# Antibody Fv changes against an ArnR1-like winged helix-turn-helix protein

The target was a bacterial ArnR1-like winged helix-turn-helix domain-containing protein.

Target sequence: MACINNDGTLTESARRLLGKLTVPTAPEELSKRIGQPVFRVRSSLREMEAAGLVQASEGKFLMTEAGKKLTAESSRVYE

Starting Fv, numbered sequentially along each chain: VH: EVQLVQSGAEVKKPGESLKISCKGSGYGSGTLLFGWVRQMPGKGLEWMGIINTVISLIRYSPSFQGQVTISADKSISTAYLQWSSLKASDTAMYYCARITVIEGSPLLDIWGQGTMVTVSS VL: DIQMTQSPSTLSASVGDRVTITCRASQSISNYLAWYQQRPGKAPKLLIYKASTLQSGVPSRFSGSGSGTEFTLTISSLQPDDFATYYCQHTNSDSLPKTFGQGTKVEIK

The predicted pose of the binder on its target:
């Protein structure tokens, strides 16, 4: 839910969500892609927009340059 | 190669102000998260705080809250540590470091060379 | 605040010795622990993260183990470059401050 940890680093959930916003994406589409209720997706997008990590245009959301940079610096998920 | 270059040693008197800098060079010009660490003479490392320059967010250790100011100029990949009124007890080596999150752990993976600050007389 | 306590404070050893340094957290930190090396007059250097994973470029004679509240750093065969001070640090993103242990100085015997 929160996009920033207490120490000011990007949460893992925010990093993953930002990675799906490389092109303008509607909340409804994103909800289907990640399997979460639209209201949770909208809440997360609102928080990330307030932090300057995404921007809204015509009902769709796109990762900003700031979001792109922070996602790249937050390092890797090892599977 | 990522490097962090800190400003030079400082000799100051109590009550004076000071601002020291930490600049990323090479790939370090893309450094987004900086940490500051104090080491008093002959003592261990003390975590002072972090700045996330992307979202302009600062977090201090409780021991340093209100004692120093952390800031940054993201256009030149530079972080700052600043005192409005130095005390003799501020005499220490001050390190900056890049913070990289690896497997959910924020790590100080690249360190600056340190700035010695001496406050006396 | 989470307190990190290292032991011993100082350790005398010879080249080739096996060296073990311990770090204790005042409450569980899972495996969110890093080890740093600081050679005399130099900046610290990251050695190990997540308790046991070696940072790139760190020699295999270094190893880490532990979880919860008890952690160890081991140097299997001490080399001349390993005479330094070693610090543990908890690294959980939800905890502040990111306290360091007091340090363990490894000196030549």
């Amino acid at each position: 839910m929160a996009c920033i940890n207490n120490d000011g680093t990007l949460t893992e959930s925010a990093r993953r969500l930002l990675g799906k916003l490389t092109v303008p994406t509607a909340p409804e589409e994103l909800s289907k892609r990640i399997g979460q209720p639209v209201f949770r997706v909208r809440s997360s997008l609102r928080e990330m927009e307030a932090a300057g990590l995404v921007q809204a245009s015509e009902g769709k959301f796109l990762m900003t340059e700031a979001g792109k940079k922070l996602t790249a610096e937050s390092s890797r998920v090892y599977e | 190669e990522v490097q962090l270059v800190q400003s030079g040693a400082e000799v100051k008197k109590p009550g004076e102000s000071l601002k020291i800098s930490c600049k990323g060079s090479g790939y370090g010009s893309g450094t987004l998260l900086f940490g500051w660490v104090r080491q008093m003479p002959g003592k261990g490392l003390e975590w002072m705080g972090i700045i996330n320059t992307v979202i302009s967010l600062i977090r201090y250790s409780p021991s340093f809250q209100g004692q120093v100011t952390i800031s940054a100029d993201k256009s030149i990949s530079t972080a700052y540590l600043q005192w409005s009124s130095l005390k003799a007890s501020d005499t220490a080596m001050y390190y900056c470091a890049r913070i990289t999150v690896i497997e959910g752990s924020p790590l100080l993976d690249i360190w600056g060379q340190g700035t010695m600050v001496t406050v006396s007389s | 605040d989470i307190q990190m306590t290292q032991s011993p404070s100082t350790l005398s050893a010879s080249v080739g010795d096996r060296v073990t340094i311990t770090c204790r957290a005042s409450q569980s930190i899972s495996n969110y622990l890093a080890w740093y090396q600081q050679r005399p007059g130099k900046a610290p250097k990251l050695l190990i993260y997540k308790a046991s994973t070696l940072q790139s470029g760190v020699p295999s004679r270094f190893s880490g183990s532990g979880s919860g509240t008890e952690f160890t750093l081991t140097i299997s065969s001490l080399q001349p470059d390993d005479f330094a001070t070693y610090y543990c640090q908890h690294t959980n993103s939800d905890s502040l401050p990111k306290t360091f242990g007091q340090g363990t100085k490894v000196e030549i015997k």

All structures and outcomes here were computed predictions, not measurements.

## CDR-H3 and CDR-L3

Trial 1 made heavy-chain I102V+G104D+P106S in CDR-H3. Ile102 had grazed target Tyr78, Gly104 had no steady contact, and Pro106 had brushed target Asp7 and Thr9. With these changes, predicted binding was stronger, and this became the parent. Val102 rested on target Val77, Asp104 approached target Asn5 and Glu12, and Ser106 hydrogen-bonded to Asp7, a bond that light-chain Ser93 lost. A hydroxyl suits that carboxylate, but no change was isolated.

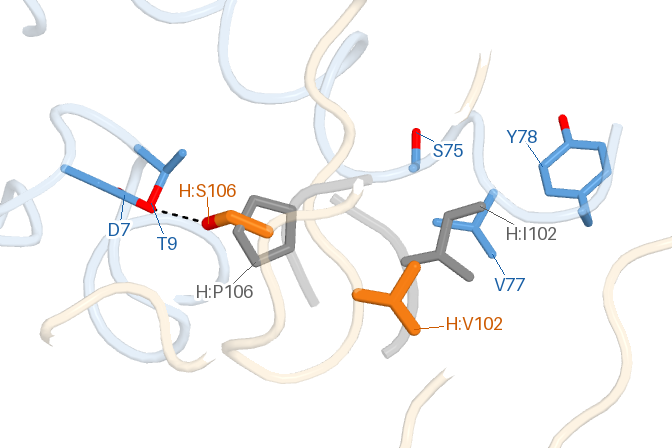
Heavy-chain P106S and I102V near target Asp7, Thr9, Val77 and Tyr78, with old side chains gray, new ones orange and target residues blue. Here and below, any dashes link polar atoms that lie close in one sampled model; the text goes by what most predictions agree on, which may be fewer bonds.

Trial 2 made light-chain S93L+D94Y+L96R in CDR-L3. Ser93 had hydrogen-bonded to target Asp7 and Thr9, Asp94 to target Asn6, and Leu96 had lain against Asn6 and Asp7. The predicted call was strongly unfavorable. No reliable pose emerged; larger side chains may have disrupted this close, polar fit.

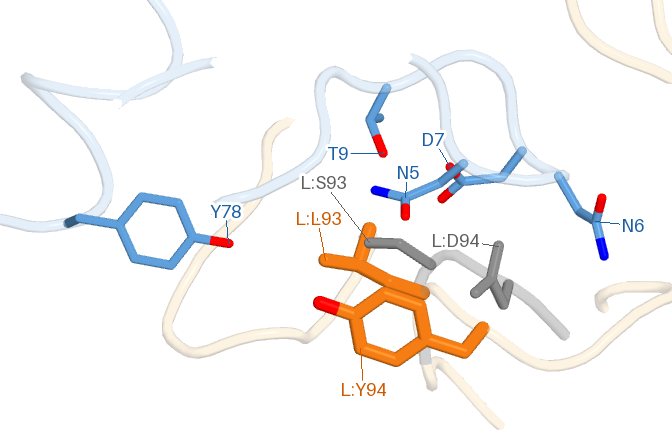
Light-chain S93L and D94Y beside target Asn5, Asn6, Asp7 and Thr9.

Trial 3 combined heavy-chain V102I+L108F with light-chain L96G. Val102 had touched target Val77, Leu108 nothing consistently, and Leu96 target Asn6 and Asp7. Affinity was expected to decrease. Neither heavy-chain replacement held a contact, and Gly96 only skimmed its partners, so losing the leucine's surface was a plausible cost.

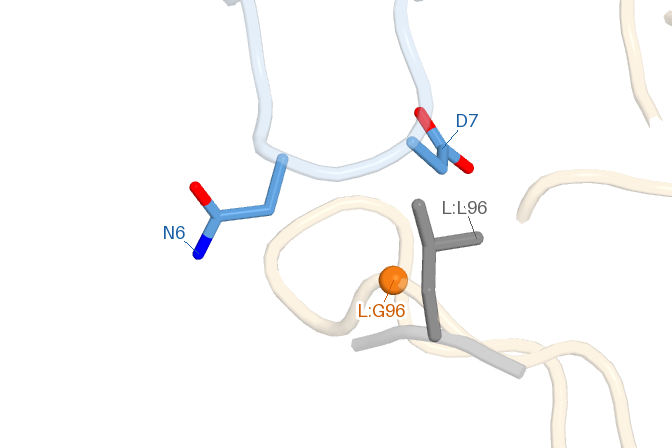
Light-chain L96G beside target Asn6 and Asp7.

## CDR-H1 and the surrounding loops

Trial 4 made heavy-chain L32P alone, where leucine had leaned on the target's helical Lys69 and Glu73. The change did essentially nothing to predicted binding, and the parent stayed. Pro32 kept Glu73 and exchanged Lys69 for Leu70, apparently an even trade.

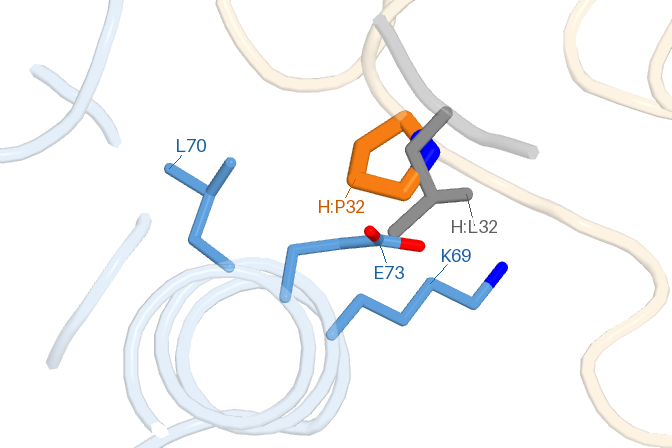
Heavy-chain L32P against target Lys69, Leu70 and Glu73.

Trial 5 joined heavy-chain L33A to light-chain D94S+L96M. Leu33 had covered target Thr9, while Asp94 and Leu96 had held target Asn6 and Asp7. This binder was modelled to bind more weakly than the parent. Ala33 lost Thr9, Ser94 lost the hydrogen bonds to Asn6, and Met96 kept only Asp7. The pose shifted, and new contacts with target Leu70 and Tyr78 apparently could not compensate.

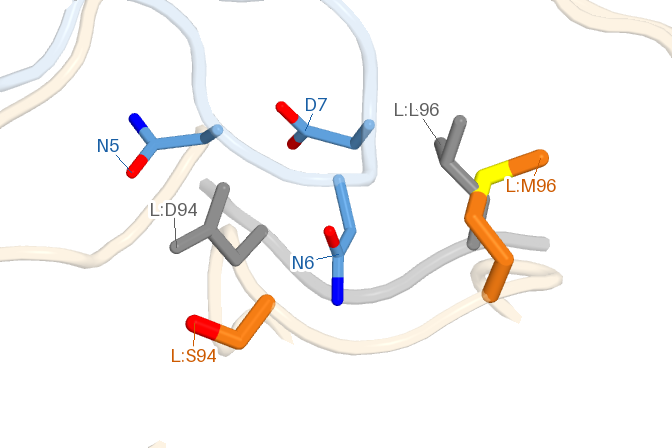
Light-chain D94S and L96M near target Asn5, Asn6 and Asp7.

Trial 6 paired heavy-chain I99Y+S106Q with light-chain K98G. Ile99 had grazed target Thr9 and Glu73; Ser106 had hydrogen-bonded to target Asp7, and Lys98 had formed a salt bridge with it. The predicted complex weakened sharply. There was no dependable pose to inspect, but altering two polar partners of Asp7 at once was a likely cause.

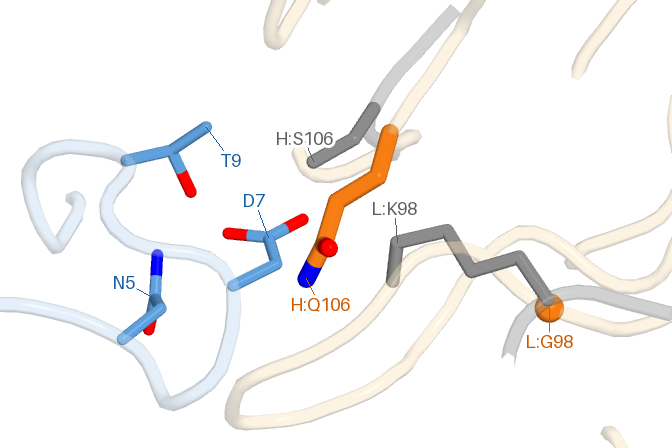
Heavy-chain S106Q and light-chain K98G, overlaid on the parent's pose, near target Asn5, Asp7 and Thr9.

Trial 7 combined heavy-chain T31E+L57I with light-chain L96F. Thr31 had no stable contact, Leu57 in CDR-H2 had sat on target Gly8, and Leu96 on target Asn6 and Asp7. Predicted binding was weaker than the parent's. Glu31 formed a salt bridge with target Lys69, Ile57 moved to target Ile4, and Phe96 kept only Asp7. The shifted pose also put heavy-chain Asp104 near target Glu12, and that repulsion may have added to the lost packing.

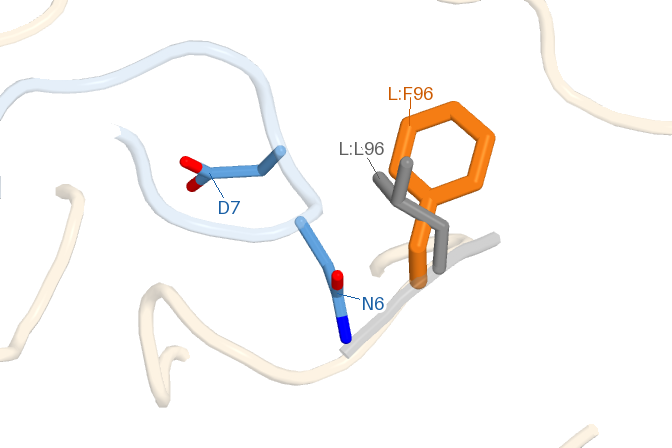
Light-chain L96F beside target Asn6 and Asp7.

Trial 8 joined heavy-chain L33F to light-chain S93N+D94W. Leu33 had touched target Thr9, Ser93 had hydrogen-bonded to target Asp7 and Thr9, and Asp94 to target Asn6. The computed call was unfavorable. Phe33 additionally reached target Leu70 and Glu73, but Asn93 lost the Thr9 bond and Trp94 retained only its main-chain bond to Asn6. The polar losses may have outweighed the extra packing.

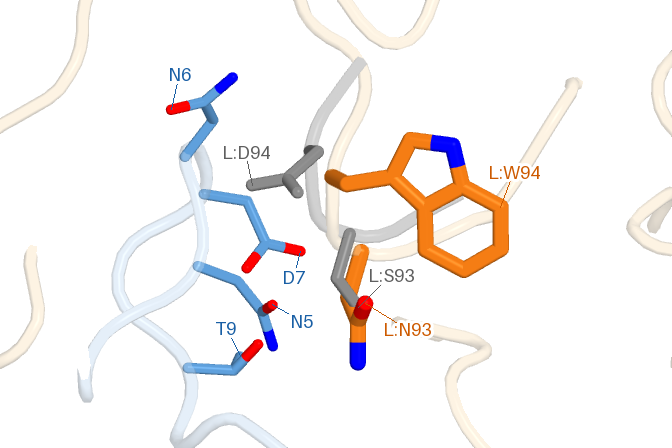
Light-chain S93N and D94W against target Asn5, Asn6, Asp7 and Thr9.

## CDR-H3 and its neighbours

Trial 9 made heavy-chain V101I+V102I and light-chain D94E. The valines had rested on target Thr9 and Val77, respectively, and Asp94 had bonded to target Asn6. Affinity was expected to stay put, and the parent was retained. Ile101 added target Ser74, Ile102 lost its contact, and Glu94 preserved the Asn6 bonds while touching target Asn5. Small gains and losses probably cancelled.

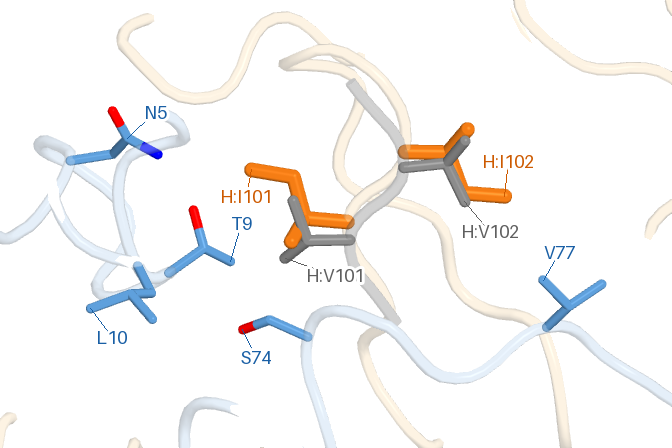
Heavy-chain V101I and V102I near target Asn5, Thr9, Ser74 and Val77.

Trial 10 made heavy-chain L57G+R98N+S106E. Leu57 had contacted target Gly8, Arg98 target Arg76, and Ser106 target Asp7. The changes greatly reduced predicted binding. The pose was too uncertain to read, though glutamate at 106 would have set a negative charge beside Asp7.

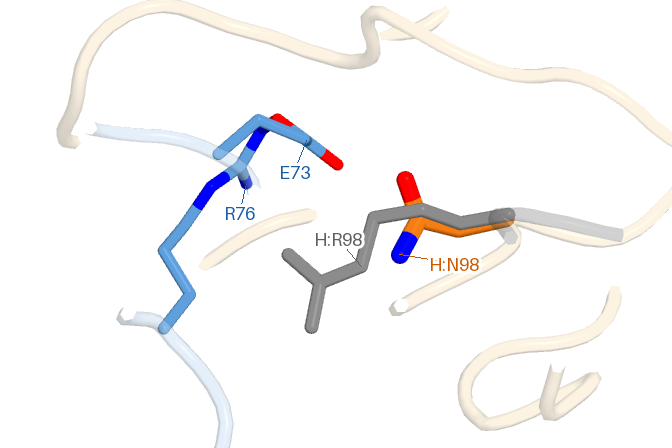
Heavy-chain R98N, overlaid on the parent's pose, near target Glu73 and Arg76.

Trial 11 made heavy-chain G30D+I50Y+I99K. Gly30 had brushed target Glu73, Ile50 had abutted target Asp7, and Ile99 had grazed target Thr9 and Glu73. This binder was predicted to bind more weakly. Yet Asp30's backbone bonded to target Arg76, Tyr50 kept Asp7, and Lys99 gained a salt bridge and hydrogen bond to Asp7. The contacts did not explain the loss.

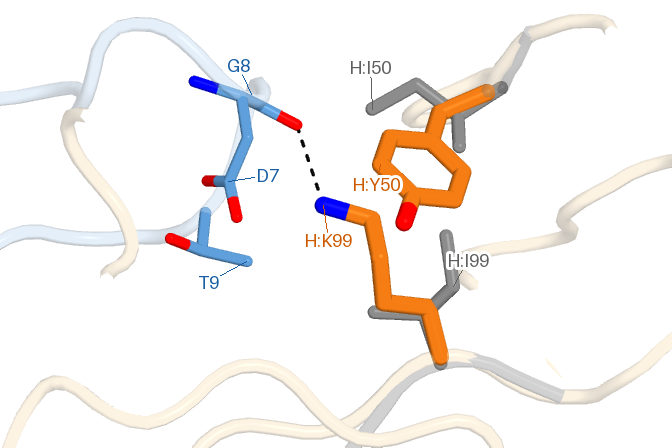
Heavy-chain I99K and I50Y around target Asp7, Gly8 and Thr9.

Trial 12 combined heavy-chain G30D+I99V with light-chain D94N. Gly30 and Ile99 had lain lightly against target Glu73, Ile99 also against target Thr9, and Asp94 had bonded to target Asn6. The modelled complex strengthened, making this the parent. Asp30 had no lasting contact and Val99 only grazed Thr9. Asn94 kept the Asn6 bonds and added one to target Asn5, while heavy-chain Asp104 bonded to target Glu12's backbone. An amide both donates and accepts hydrogen bonds, which might suit these asparagines, though D94N was never tested alone.

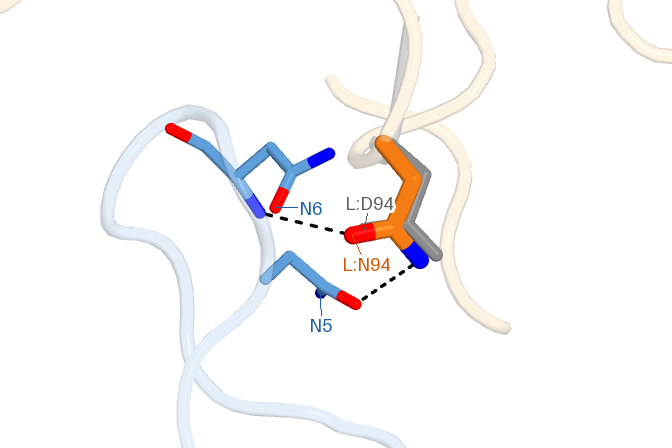
Light-chain D94N beside target Asn5 and Asn6.

## CDR-H2 and the base of CDR-H3

Trial 13 made heavy-chain I55L alone, where isoleucine had touched target Ile4. With leucine in place, predicted binding was stronger, and the change was carried forward. Leu55 contacted target Ile4, Leu53 and Leu70 together, and heavy-chain Thr100 gained target Tyr78. Branching farther from the backbone probably let leucine fill this hydrophobic patch better.

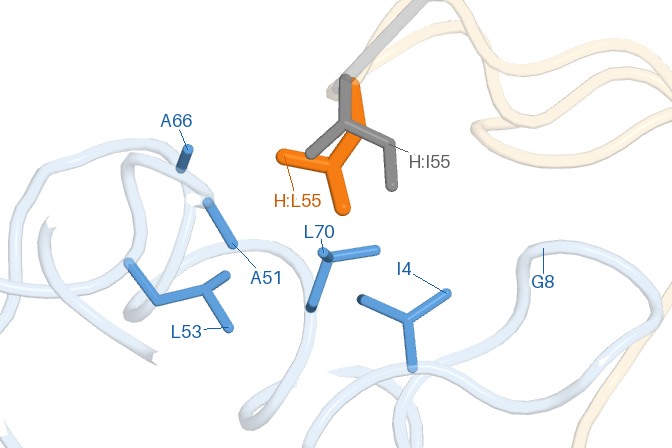
Heavy-chain I55L among target Ile4, Ala51, Leu53, Ala66 and Leu70.

Trial 14 made heavy-chain L32P+L55I+R98Y. Leu32 had touched target Lys69 and Glu73, Leu55 the hydrophobic patch, and Arg98 had sat near the like-charged target Arg76. The predicted call was strongly unfavorable. Pro32 touched only target Leu70, Ile55 only target Ile4, and Tyr98 nothing steadily, although heavy-chain Asp30 gained a salt bridge to Lys69. Reverting position 55 probably hurt, and since L32P had been neutral alone, R98Y was also suspect.

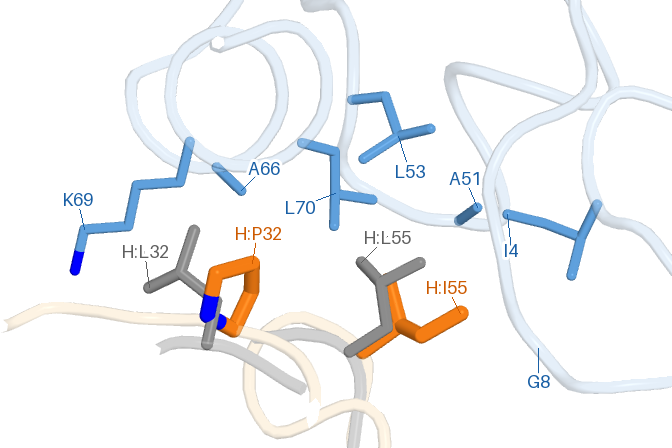
Heavy-chain L55I and L32P near target Ile4, Leu53, Lys69 and Leu70.

Trial 15 joined heavy-chain R98L+S106V to light-chain N94Y. Arg98 had neighboured target Arg76, Ser106 had bonded to target Asp7, and Asn94 to target Asn5 and Asn6. Affinity was expected to fall steeply. Leu98 met Arg76, Val106 target Thr9 and Tyr94 Asn5, but the old hydrogen bonds were gone, as was heavy-chain packing on Asp7 and target Gly8. Losing that network probably mattered more than removing a repulsion.

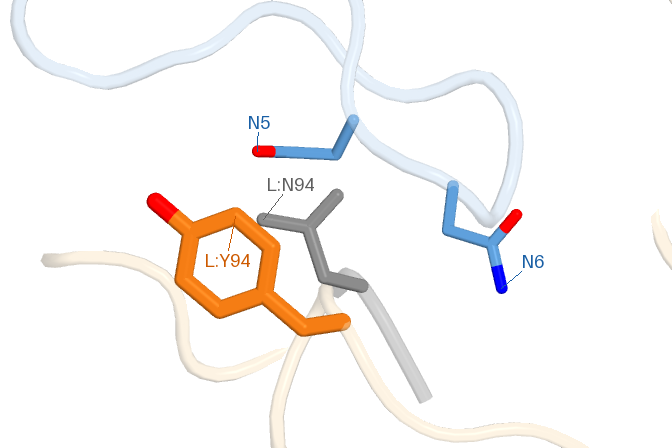
Light-chain N94Y beside target Asn5 and Asn6.

Trial 16 made heavy-chain I50L+L57Y+S106N. Ile50 and Ser106 had engaged target Asp7, and Leu57 target Gly8. The changes reduced predicted binding. All those contacts survived, and Tyr57 added target Ile4, so the contacts offered no clear explanation.

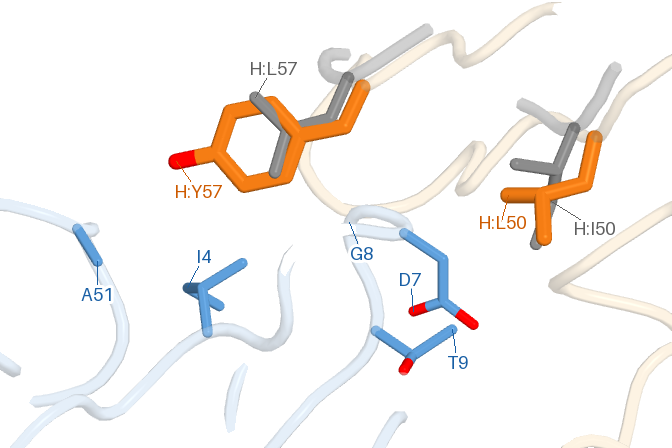
Heavy-chain L57Y and I50L around target Ile4, Asp7, Gly8 and Thr9.

## What the target wants

The best design came from trial 13 and carried heavy-chain G30D+I55L+I99V+I102V+G104D+P106S with light-chain D94N. It was predicted to bind far better than the start, with a confidently modelled interface.

Final Fv: VH: EVQLVQSGAEVKKPGESLKISCKGSGYGSDTLLFGWVRQMPGKGLEWMGIINTVLSLIRYSPSFQGQVTISADKSISTAYLQWSSLKASDTAMYYCARVTVVEDSSLLDIWGQGTMVTVSS VL: DIQMTQSPSTLSASVGDRVTITCRASQSISNYLAWYQQRPGKAPKLLIYKASTLQSGVPSRFSGSGSGTEFTLTISSLQPDDFATYYCQHTNSNSLPKTFGQGTKVEIK

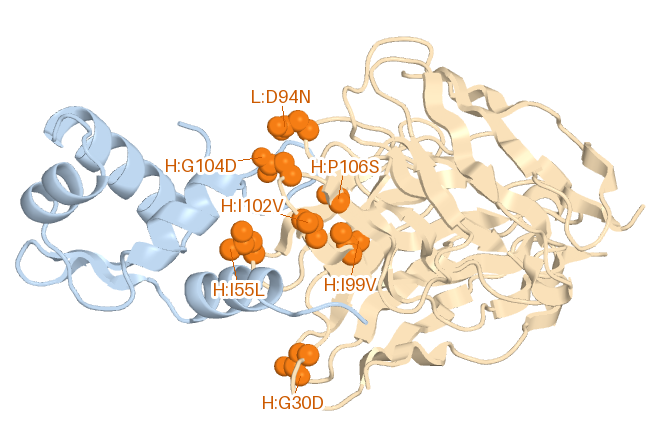
The final complex, with the target pale blue, the binder pale orange and side chains differing from the start as orange spheres.

The predictions favored a close, polar fit around the target's Asn5–Thr9 loop. Target Asp7 took a hydroxyl from heavy-chain Ser106, a positive charge from light-chain Lys98, and packing from heavy-chain Ile50 and light-chain Leu96. Light-chain Ser93 and Asn94 supplied compact hydrogen-bonding partners, while heavy-chain Asn52 and Arg59 bonded to the loop's backbone.

Beside that loop, the models favored aliphatic side chains: heavy-chain Leu33 on target Thr9, heavy-chain Leu57 on target Gly8, and heavy-chain Leu55 on target Ile4, Leu53 and Leu70. Leucine at 55 was the only gain traced to a single change. Heavy-chain Thr100 and Val102 covered target Tyr78, and heavy-chain position 32 tolerated proline on its own.

The predictions argued against aromatics at light-chain 94 and against replacing light-chain Leu96 or heavy-chain Ser106 or Arg98, although all these were tested only in combinations. Every variant lacking that arginine fared far worse, perhaps because it supported the base of CDR-H3. Extra salt bridges or aromatic contacts did not by themselves guarantee better predicted binding.